The target is Prefoldin subunit 6 from Venturiales.

Target sequence: MSDPQKQLQALSDAYTDLQNDLTTLITKRRTLSSQLTESTSVQTTLSPLPPKNQIYKLVGPVLLKQDKADATMSVDARVKFIEGRISEVETQIADTQAKMEGVRGEIIQLQSRMEQPQGAGKGVKA

Starting minibinder sequence: PSREERLEARARRRFLRTYRELRRVMREKGRDPDSIPDMIIIAPNPSEAWIKARREIEKLVRKARALPQ

Predicted complex (target, then binder):
Amino acid sequence: MSDPQKQLQALSDAYTDLQNDLTTLITKRRTLSSQLTESTSVQTTLSPLPPKNQIYKLVGPVLLKQDKADATMSVDARVKFIEGRISEVETQIADTQAKMEGVRGEIIQLQSRMEQPQGAGKGVKA
Amino acid sequence: PSREERLEARARRRFLRTYRELRRVMREKGRDPDSIPDMIIIAPNPSEAWIKARREIEKLVRKARALPQ
Repeated sequence: MSDPQKQLQALSDAYTDLQNDLTTLITKRRTLSSQLTESTSVQTTLSPLPPKNQIYKLVGPVLLKQDKADATMSVDARVKFIEGRISEVETQIADTQAKMEGVRGEIIQLQSRMEQPQGAGKGVKA
Repeated sequence: PSREERLEARARRRFLRTYRELRRVMREKGRDPDSIPDMIIIAPNPSEAWIKARREIEKLVRKARALPQ
């Protein structure tokens, strides 16, 4: 039972927070998409590996020589992992967008009620 | 030490300097410096592998510096 202008301000603040969350999620998706592209490129390179090239795995600050079968398995697992992370972020984006649409609708309804003269009958139910 | 061993050692030292920089920037941005992902490097010899690894870490440094906060 807040006055309508305070309620409108609270809804506007919530919308702004959701926009910031959405921006963070979109940035995260872009980063994950870049990582996926890099890992997929390695998969493609490993498949027709020229005989003169050797395969190394960088683990922290350590460089380890690795055979092709182990390298392929490791890269395949990384691709699967990143794909799963992207799917999770896409769900979060959709959820955030749905919340933003809900808040937008509440703002529109509140603005409409603020513009209408109060009638003689019972008030508008929220 | 052979010429090839000296070239590898130099490339490794340059990599380690950049790797330490990445960890520092990640800490400054509130990220776990031990979360740096493993990578596959394809190269004809160890010196080239260290050079390529350093290039990959440099990409991560740039991304980490662009992180919010």

All structures and outcomes described here were computed from predictions of the binding interface, and none was measured.

## Mutant 1: I41V/N45G/P46E

I41V/N45G/P46E came out far behind the starting design, the first incumbent. The binder's strand residue Ile41 had made a backbone hydrogen bond with target Tyr56, which binder Asn45 and Pro46 only grazed. The mutant could not be placed reliably on the target, so there were no new contacts to explain the loss.

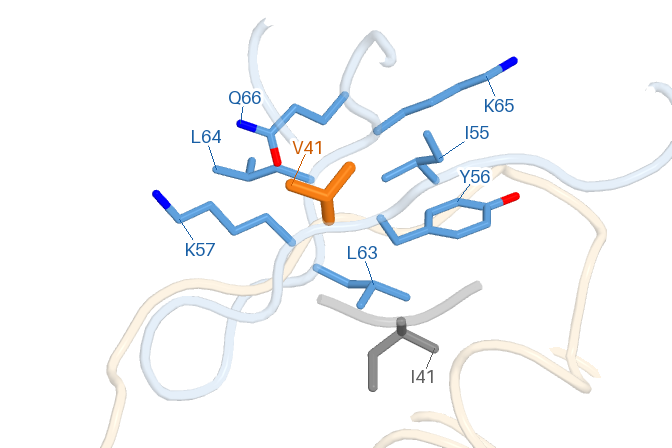
I41V laid onto the incumbent's pose, with the old side chain gray, the new one orange, and target residues including Tyr56, Lys57 and Leu63 blue. Only one of the repeated predictions is pictured each time, with dashes for its possible hydrogen bonds; only those that persist from model to model count as bonds in the text.

## Mutant 2: P44E/A49G/K63E

P44E/A49G/K63E came out ahead in the prediction and became the incumbent. In the binder's loop, Pro44 had only brushed target Lys52, whereas Glu44 lay against it and formed a salt bridge, a plausible source of the gain. Gly49, in the second helix, gave up alanine's packing on target Tyr56 and Leu63, while binder Ala43 settled against Tyr56 and Trp50 reached target Val62. Binder position 63 had no steady contact before or after.

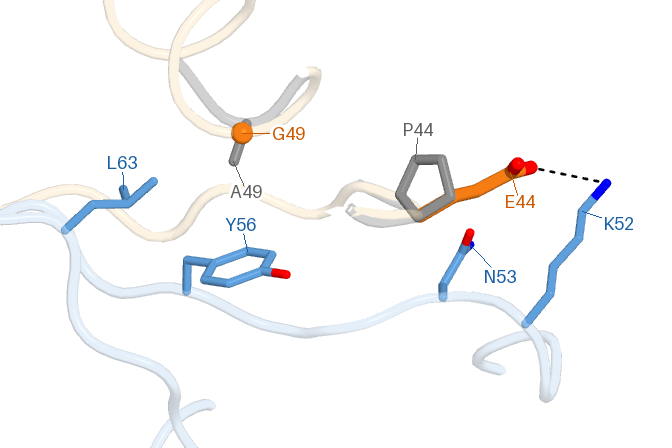
P44E and A49G with target Lys52, Asn53, Tyr56 and Leu63.

## Mutant 3: I41R/A43E/P46A

With I41R/A43E/P46A, the design fell far behind. Binder Ile41 and Ala43 had paired through their backbones with target Tyr56 and Gln54, and the mutant had no dependable pose. Long, charged side chains may fit poorly along this paired strand, although the loss of Pro46 could also have mattered.

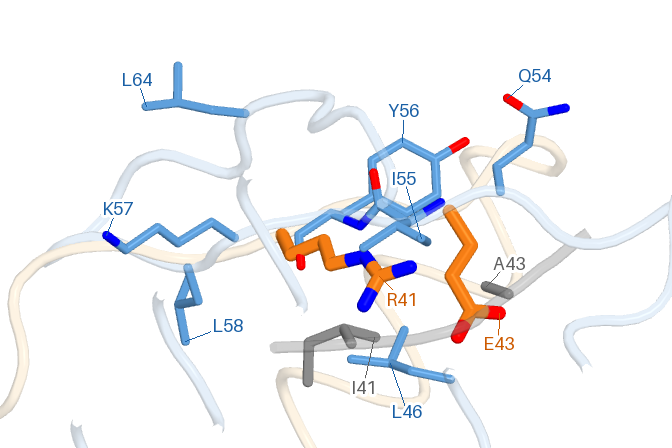
I41R and A43E laid onto the incumbent's pose, near target Gln54, Tyr56 and Leu58.

## Mutant 4: M39H/E56V

The prediction put M39H/E56V ahead, and both changes were carried forward. On the binder's strand, His39 kept the backbone hydrogen bond with target Leu58 but lost methionine's packing there. In the second helix, Glu56 had sat close to the similarly charged target Glu38. Val56 made no steady contact, but it probably relieved that repulsion, and binder Lys59 gained a hydrogen bond to target Ser34. Neither change was tested alone.

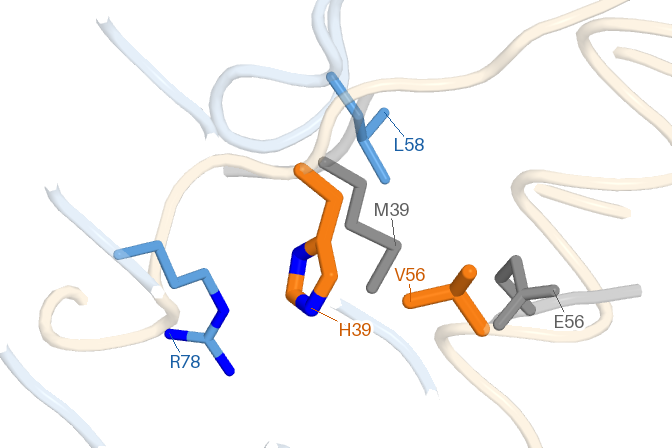
M39H and E56V with target Leu58 and Arg78.

## Mutant 5: I42R/E44Q

I42R/E44Q finished far behind the incumbent. Binder Ile42 had nestled against target Thr45, Leu46, Leu49 and Asn53, a patch that arginine only skimmed, perhaps because its charge suits the leucines poorly. Gln44 loosened the loop's contact with target Lys52. Binder Ile40 also lost target Val42 and Ala71, and binder Pro37 lost target Arg78.

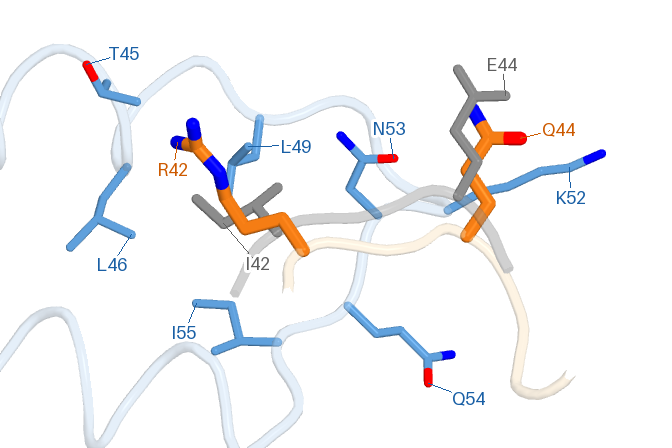
I42R and E44Q with target Thr45, Leu46, Leu49 and Lys52.

## Mutant 6: L16A/Y19R/G49N

L16A/Y19R/G49N came out behind by a wide margin. In the binder's first helix, Ala16 lost a faint contact with target Pro61, while Arg19 still rested on target Gly60 and Pro61 as tyrosine had. Asn49 reached target Tyr56, but the contacts of binder Ala43 with Tyr56 and of Trp50 with target Val62 disappeared. Both had arrived alongside Gly49, suggesting that a side chain here gets in their way.

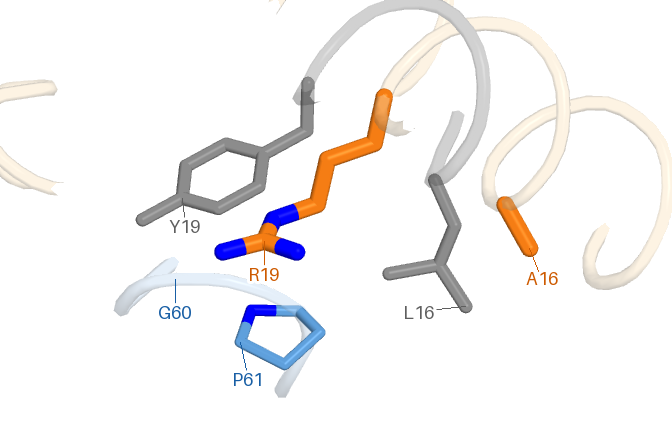
Y19R and L16A with target Gly60 and Pro61.

## Mutant 7: F15Y/D38H/I41Y

F15Y/D38H/I41Y landed far behind. Binder Phe15 and Ile41 had both packed against target Leu58, and Asp38 had formed a salt bridge with target Lys57. Larger, more polar tyrosines might disturb the packing around Leu58, but the mutant's placement was too uncertain to show this.

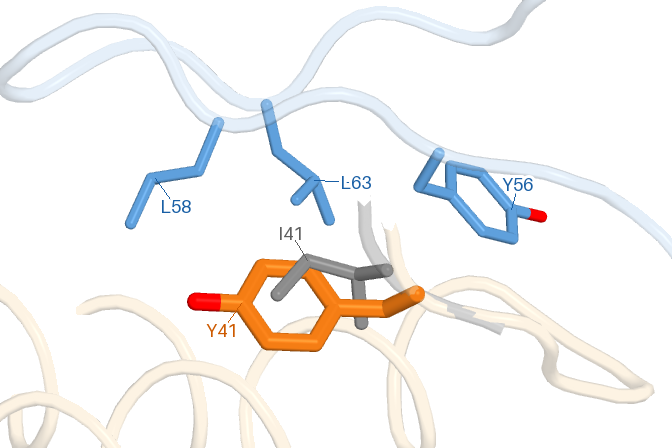
I41Y with target Tyr56, Leu58 and Leu63.

## Mutant 8: D38E/I40T/P46S

The prediction left D38E/I40T/P46S far behind, with no trustworthy pose. Binder Ile40 had fitted among target Val42, Lys57, Ala71, Ser74 and Val75. Threonine is smaller and more polar, so it may fill this largely nonpolar site poorly. Its effect could not be separated from lengthening the acid at loop position 38 or removing the rigid Pro46.

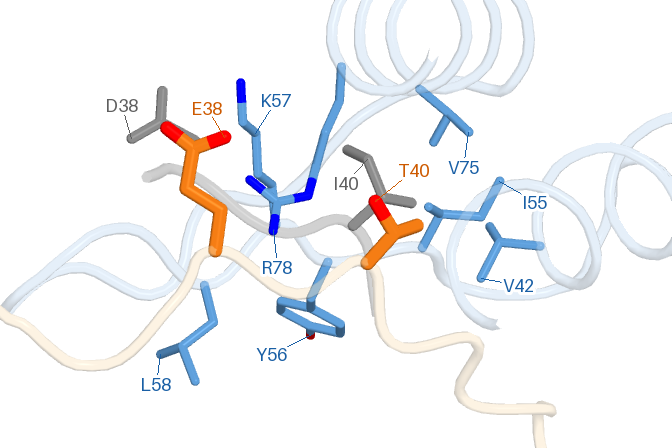
I40T and D38E with target Val42, Lys57, Val75 and Arg78.

## Mutant 9: P37R/H39Y/K59L

P37R/H39Y/K59L came out behind. In the binder's loop, Arg37 formed a salt bridge with target Glu38 but brought positive charge against target Arg78, where proline had been a neutral partner. Tyr39 kept the backbone bond to target Leu58. Leu59 lost lysine's bonds to target Ser34 and Glu38, and binder Glu63 lost target Thr31 and Gln35. The new salt bridge apparently did not repay these costs.

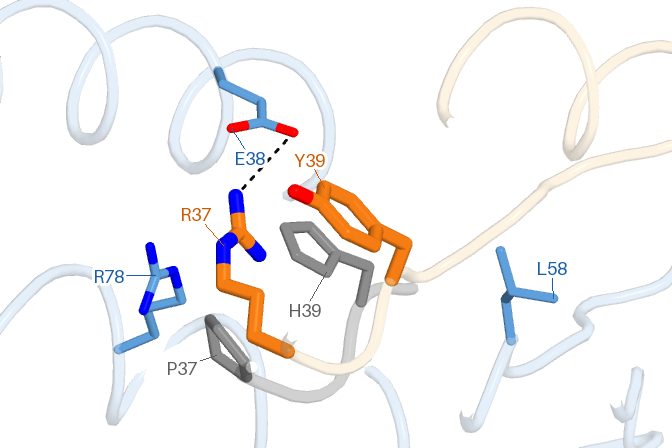
H39Y and P37R with target Glu38, Leu58 and Arg78.

## Mutant 10: E44P/E63K

E44P/E63K, which restored two starting residues, fell far behind. Binder Pro44 merely grazed target Lys52. Lys63 traded glutamate's packing on target Thr31 and hydrogen bond to Gln35 for a salt bridge with target Glu38, while binder Lys59 lost its bond to target Ser34. At least one of the two glutamates therefore seemed valuable.

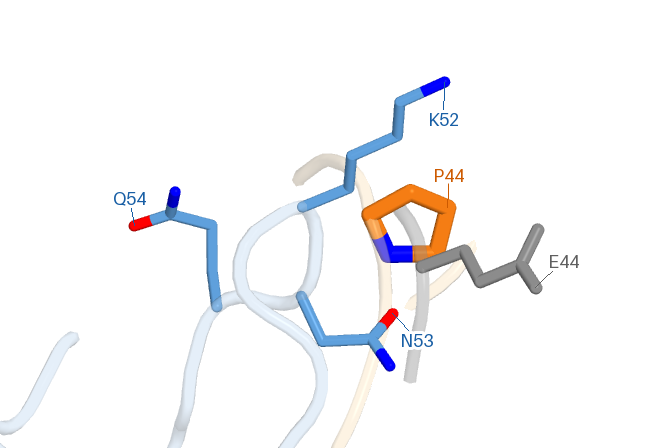
E44P with target Lys52, Asn53 and Gln54.

## Mutant 11: D38W/E44Q

D38W/E44Q trailed far behind the incumbent. Binder Asp38 had lain against target Lys57 and Val59, and Glu44 against target Lys52, at opposite ends of the binder's strand. Tryptophan's bulk or the lost charge at position 44 could have been responsible, but no reliable pose emerged to tell them apart.

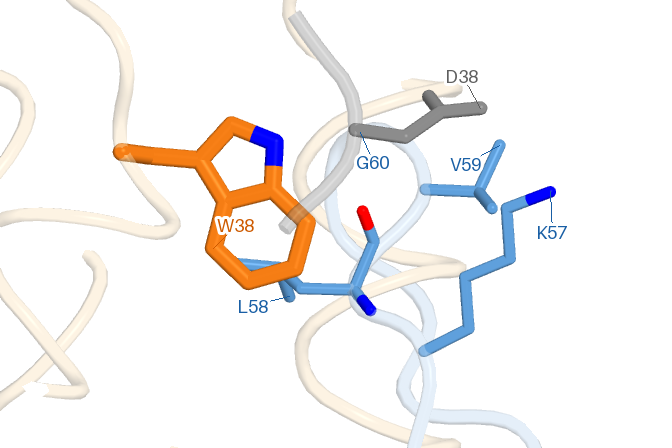
D38W laid onto the incumbent's pose, near target Lys57, Leu58, Val59 and Gly60.

## Mutant 12: L16W/I41M/G49V

L16W/I41M/G49V ended up behind in the prediction. Locally it looked promising: binder Trp16 met target Pro61, Met41 preserved isoleucine's contacts, and Val49 packed against target Tyr56 and Leu63. Yet, as with Asn49, binder Ala43 lost Tyr56 and Trp50 lost target Val62. New packing at position 49 again seemed to come at its neighbors' expense.

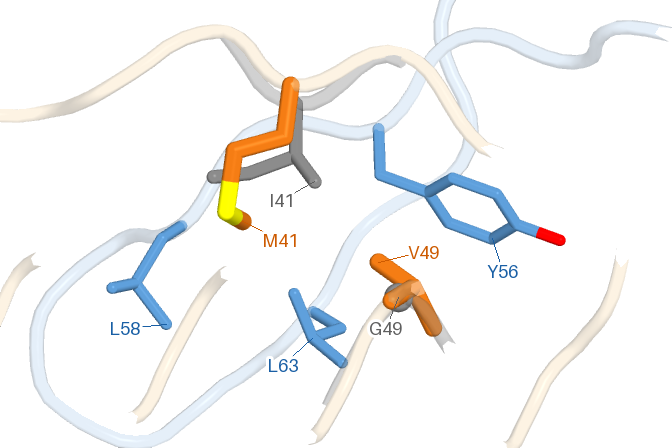
I41M and G49V with target Tyr56, Leu58 and Leu63.

## Mutant 13: L22A/D38S/S47R

L22A/D38S/S47R moved ahead and took over as the incumbent. Binder Ser38 stayed against target Lys57 and Val59 without aspartate's salt bridge, and helix positions 22 and 47 had no steady target contact before or after. The new contacts appeared in the binder's tail, where Leu67 met target Thr27 and Lys28, and Pro68 met target Thr24. The local contacts did not explain how the changes produced this.

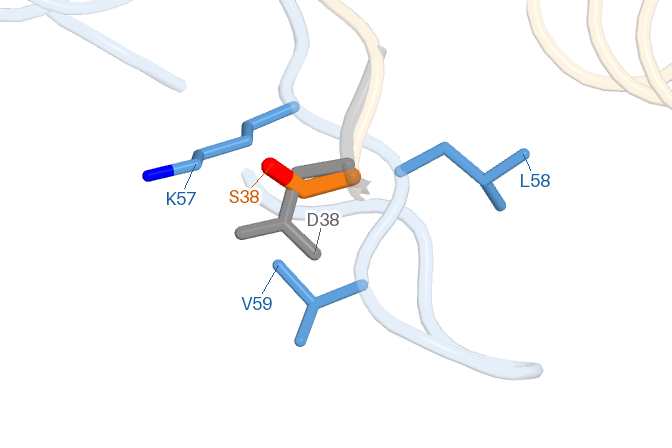
D38S with target Lys57, Leu58 and Val59.

## Mutant 14: I41M/A43S/K59Y

I41M/A43S/K59Y came out far behind the new incumbent. Binder Met41 and Ser43 kept the strand's backbone bonds and packing. Tyr59 still hydrogen-bonded to target Ser34 but, being uncharged, lost the salt bridge with target Glu38, and the tail's new contacts vanished. Together with Leu59 earlier, this suggested that positive charge helps here, though neither replacement was isolated.

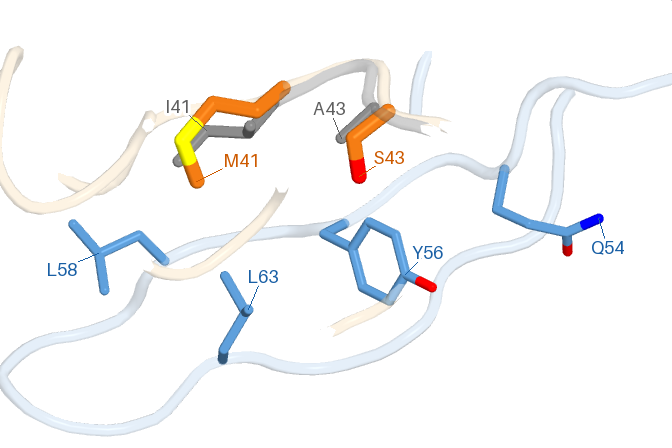
I41M and A43S with target Gln54, Tyr56, Leu58 and Leu63.

## Mutant 15: L16Y/P46V

L16Y/P46V came out about level, and the incumbent stayed. Binder Tyr16 packed against target Pro61, while Val46 gained packing and a hydrogen bond from its backbone to target Tyr56. Meanwhile binder Ile41 lost contact with target Leu58, so the gains and the loss may have canceled.

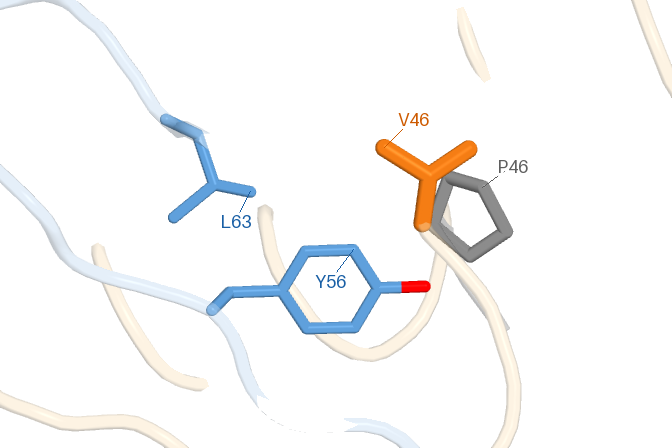
P46V with target Tyr56 and Leu63.

## Mutant 16: F15R/S38A/I40L

F15R/S38A/I40L dropped far behind. Binder Arg15 lost the aromatic ring's contacts with target Leu58 and Pro61, and Ala38 lost target Val59. Leu40 kept target Lys57 and Ala71 but not Val42, Ser74 or Val75, hinting that this site selects for shape as well as hydrophobicity. Binder Leu16 and Val56 picked up target Pro61 and Leu58 respectively, but Leu67 in the tail came away.

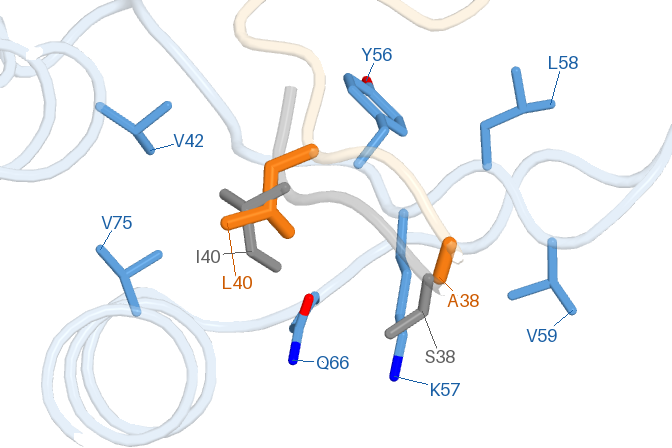
I40L and S38A with target Val42, Lys57, Val59 and Val75.

## Mutant 17: E44P/E63K

Applied to the current incumbent, E44P/E63K again finished far behind. Binder Pro44 lost the packing and salt bridge with target Lys52, and Lys63 this time only brushed target Gln35. Binder Lys59 lost target Ser34 and Leu67 lost target Thr27 and Lys28, consistent with a loosening of the second helix and tail.

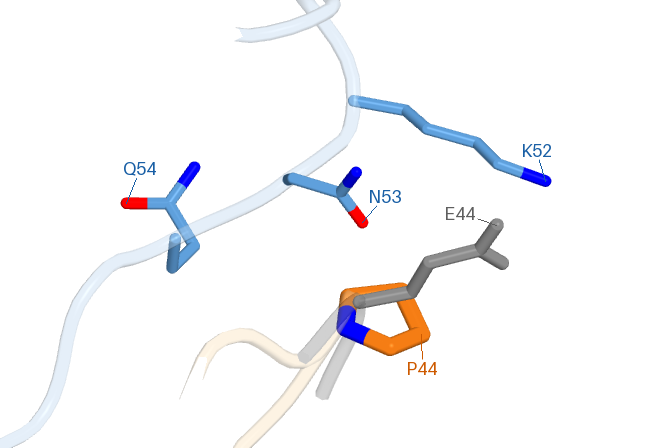
E44P beside target Lys52, Asn53 and Gln54.

## Mutant 18: S38D/E63K

The prediction placed S38D/E63K far behind. Two salt bridges appeared, from binder Asp38 to target Lys57 and from binder Lys63 to target Glu38. However, Glu63's contacts with target Thr31 and Gln35 were gone, as were those of binder Ile40, Lys59 and Leu67 with target Ser74, Ser34 and Lys28 respectively. Asp38 had served in earlier incumbents and every E63K mutant fell far behind, making Lys63 the likelier cause.

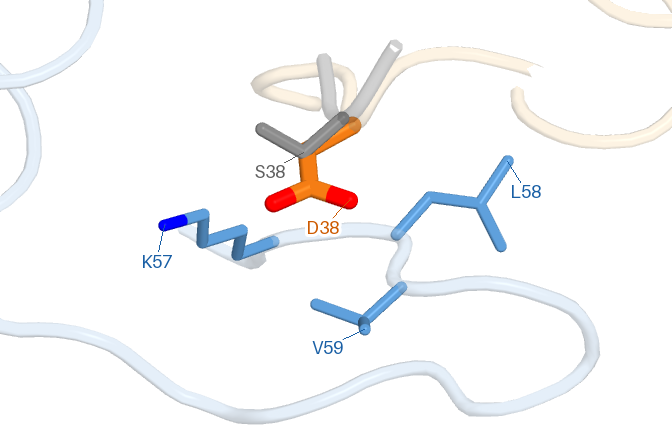
S38D with target Lys57, Leu58 and Val59.

## The final design

Mutant 13 was the best overall, combining P44E/A49G/K63E, M39H/E56V and L22A/D38S/S47R. It came out far ahead of the starting design, with a confidently predicted interface.

Final sequence: PSREERLEARARRRFLRTYREARRVMREKGRDPDSIPSHIIIAENPREGWIKARRVIEKLVREARALPQ

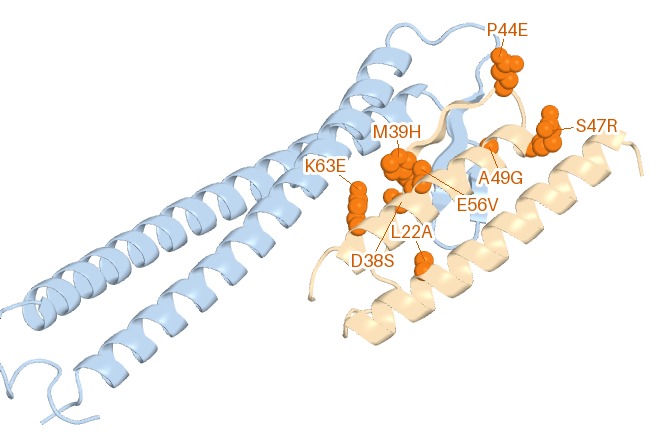
The whole final complex, with the target pale blue, the binder pale orange, and side chains that differ from the start as orange spheres.

## What this target wants

The predictions favored a binder strand whose positions 39, 41 and 43 pair through the backbone with target Leu58, Tyr56 and Gln54. Branched nonpolar side chains supported that pairing, with binder Ile40 near target Val42, Ala71 and Val75, Ile41 on target Leu58, and Ile42 against target Leu46 and Leu49. The binder's aromatic Phe15 and Tyr19 covered the target loop around Pro61, and Trp50 rested on target Leu63. Small residues suited binder positions 38, 43 and 49.

Around this core, the favored design had an acid at position 44 for target Lys52, a lysine at 59 for target Ser34 and Glu38, and a glutamate at 63 for target Thr31 and Gln35. Position 56 was neutral, and the tail's Leu67 and Pro68 lay along the target helix.

The predictions argued against charged residues at binder positions 41 to 43, a reshaped side chain at 40, bulk at 38 or 49, lysine at 63, and like charges beside target Glu38 or Arg78. Because changes always came in groups, these preferences are inferences. An added salt bridge or packing contact did not put a mutant ahead when established contacts elsewhere were lost along with it.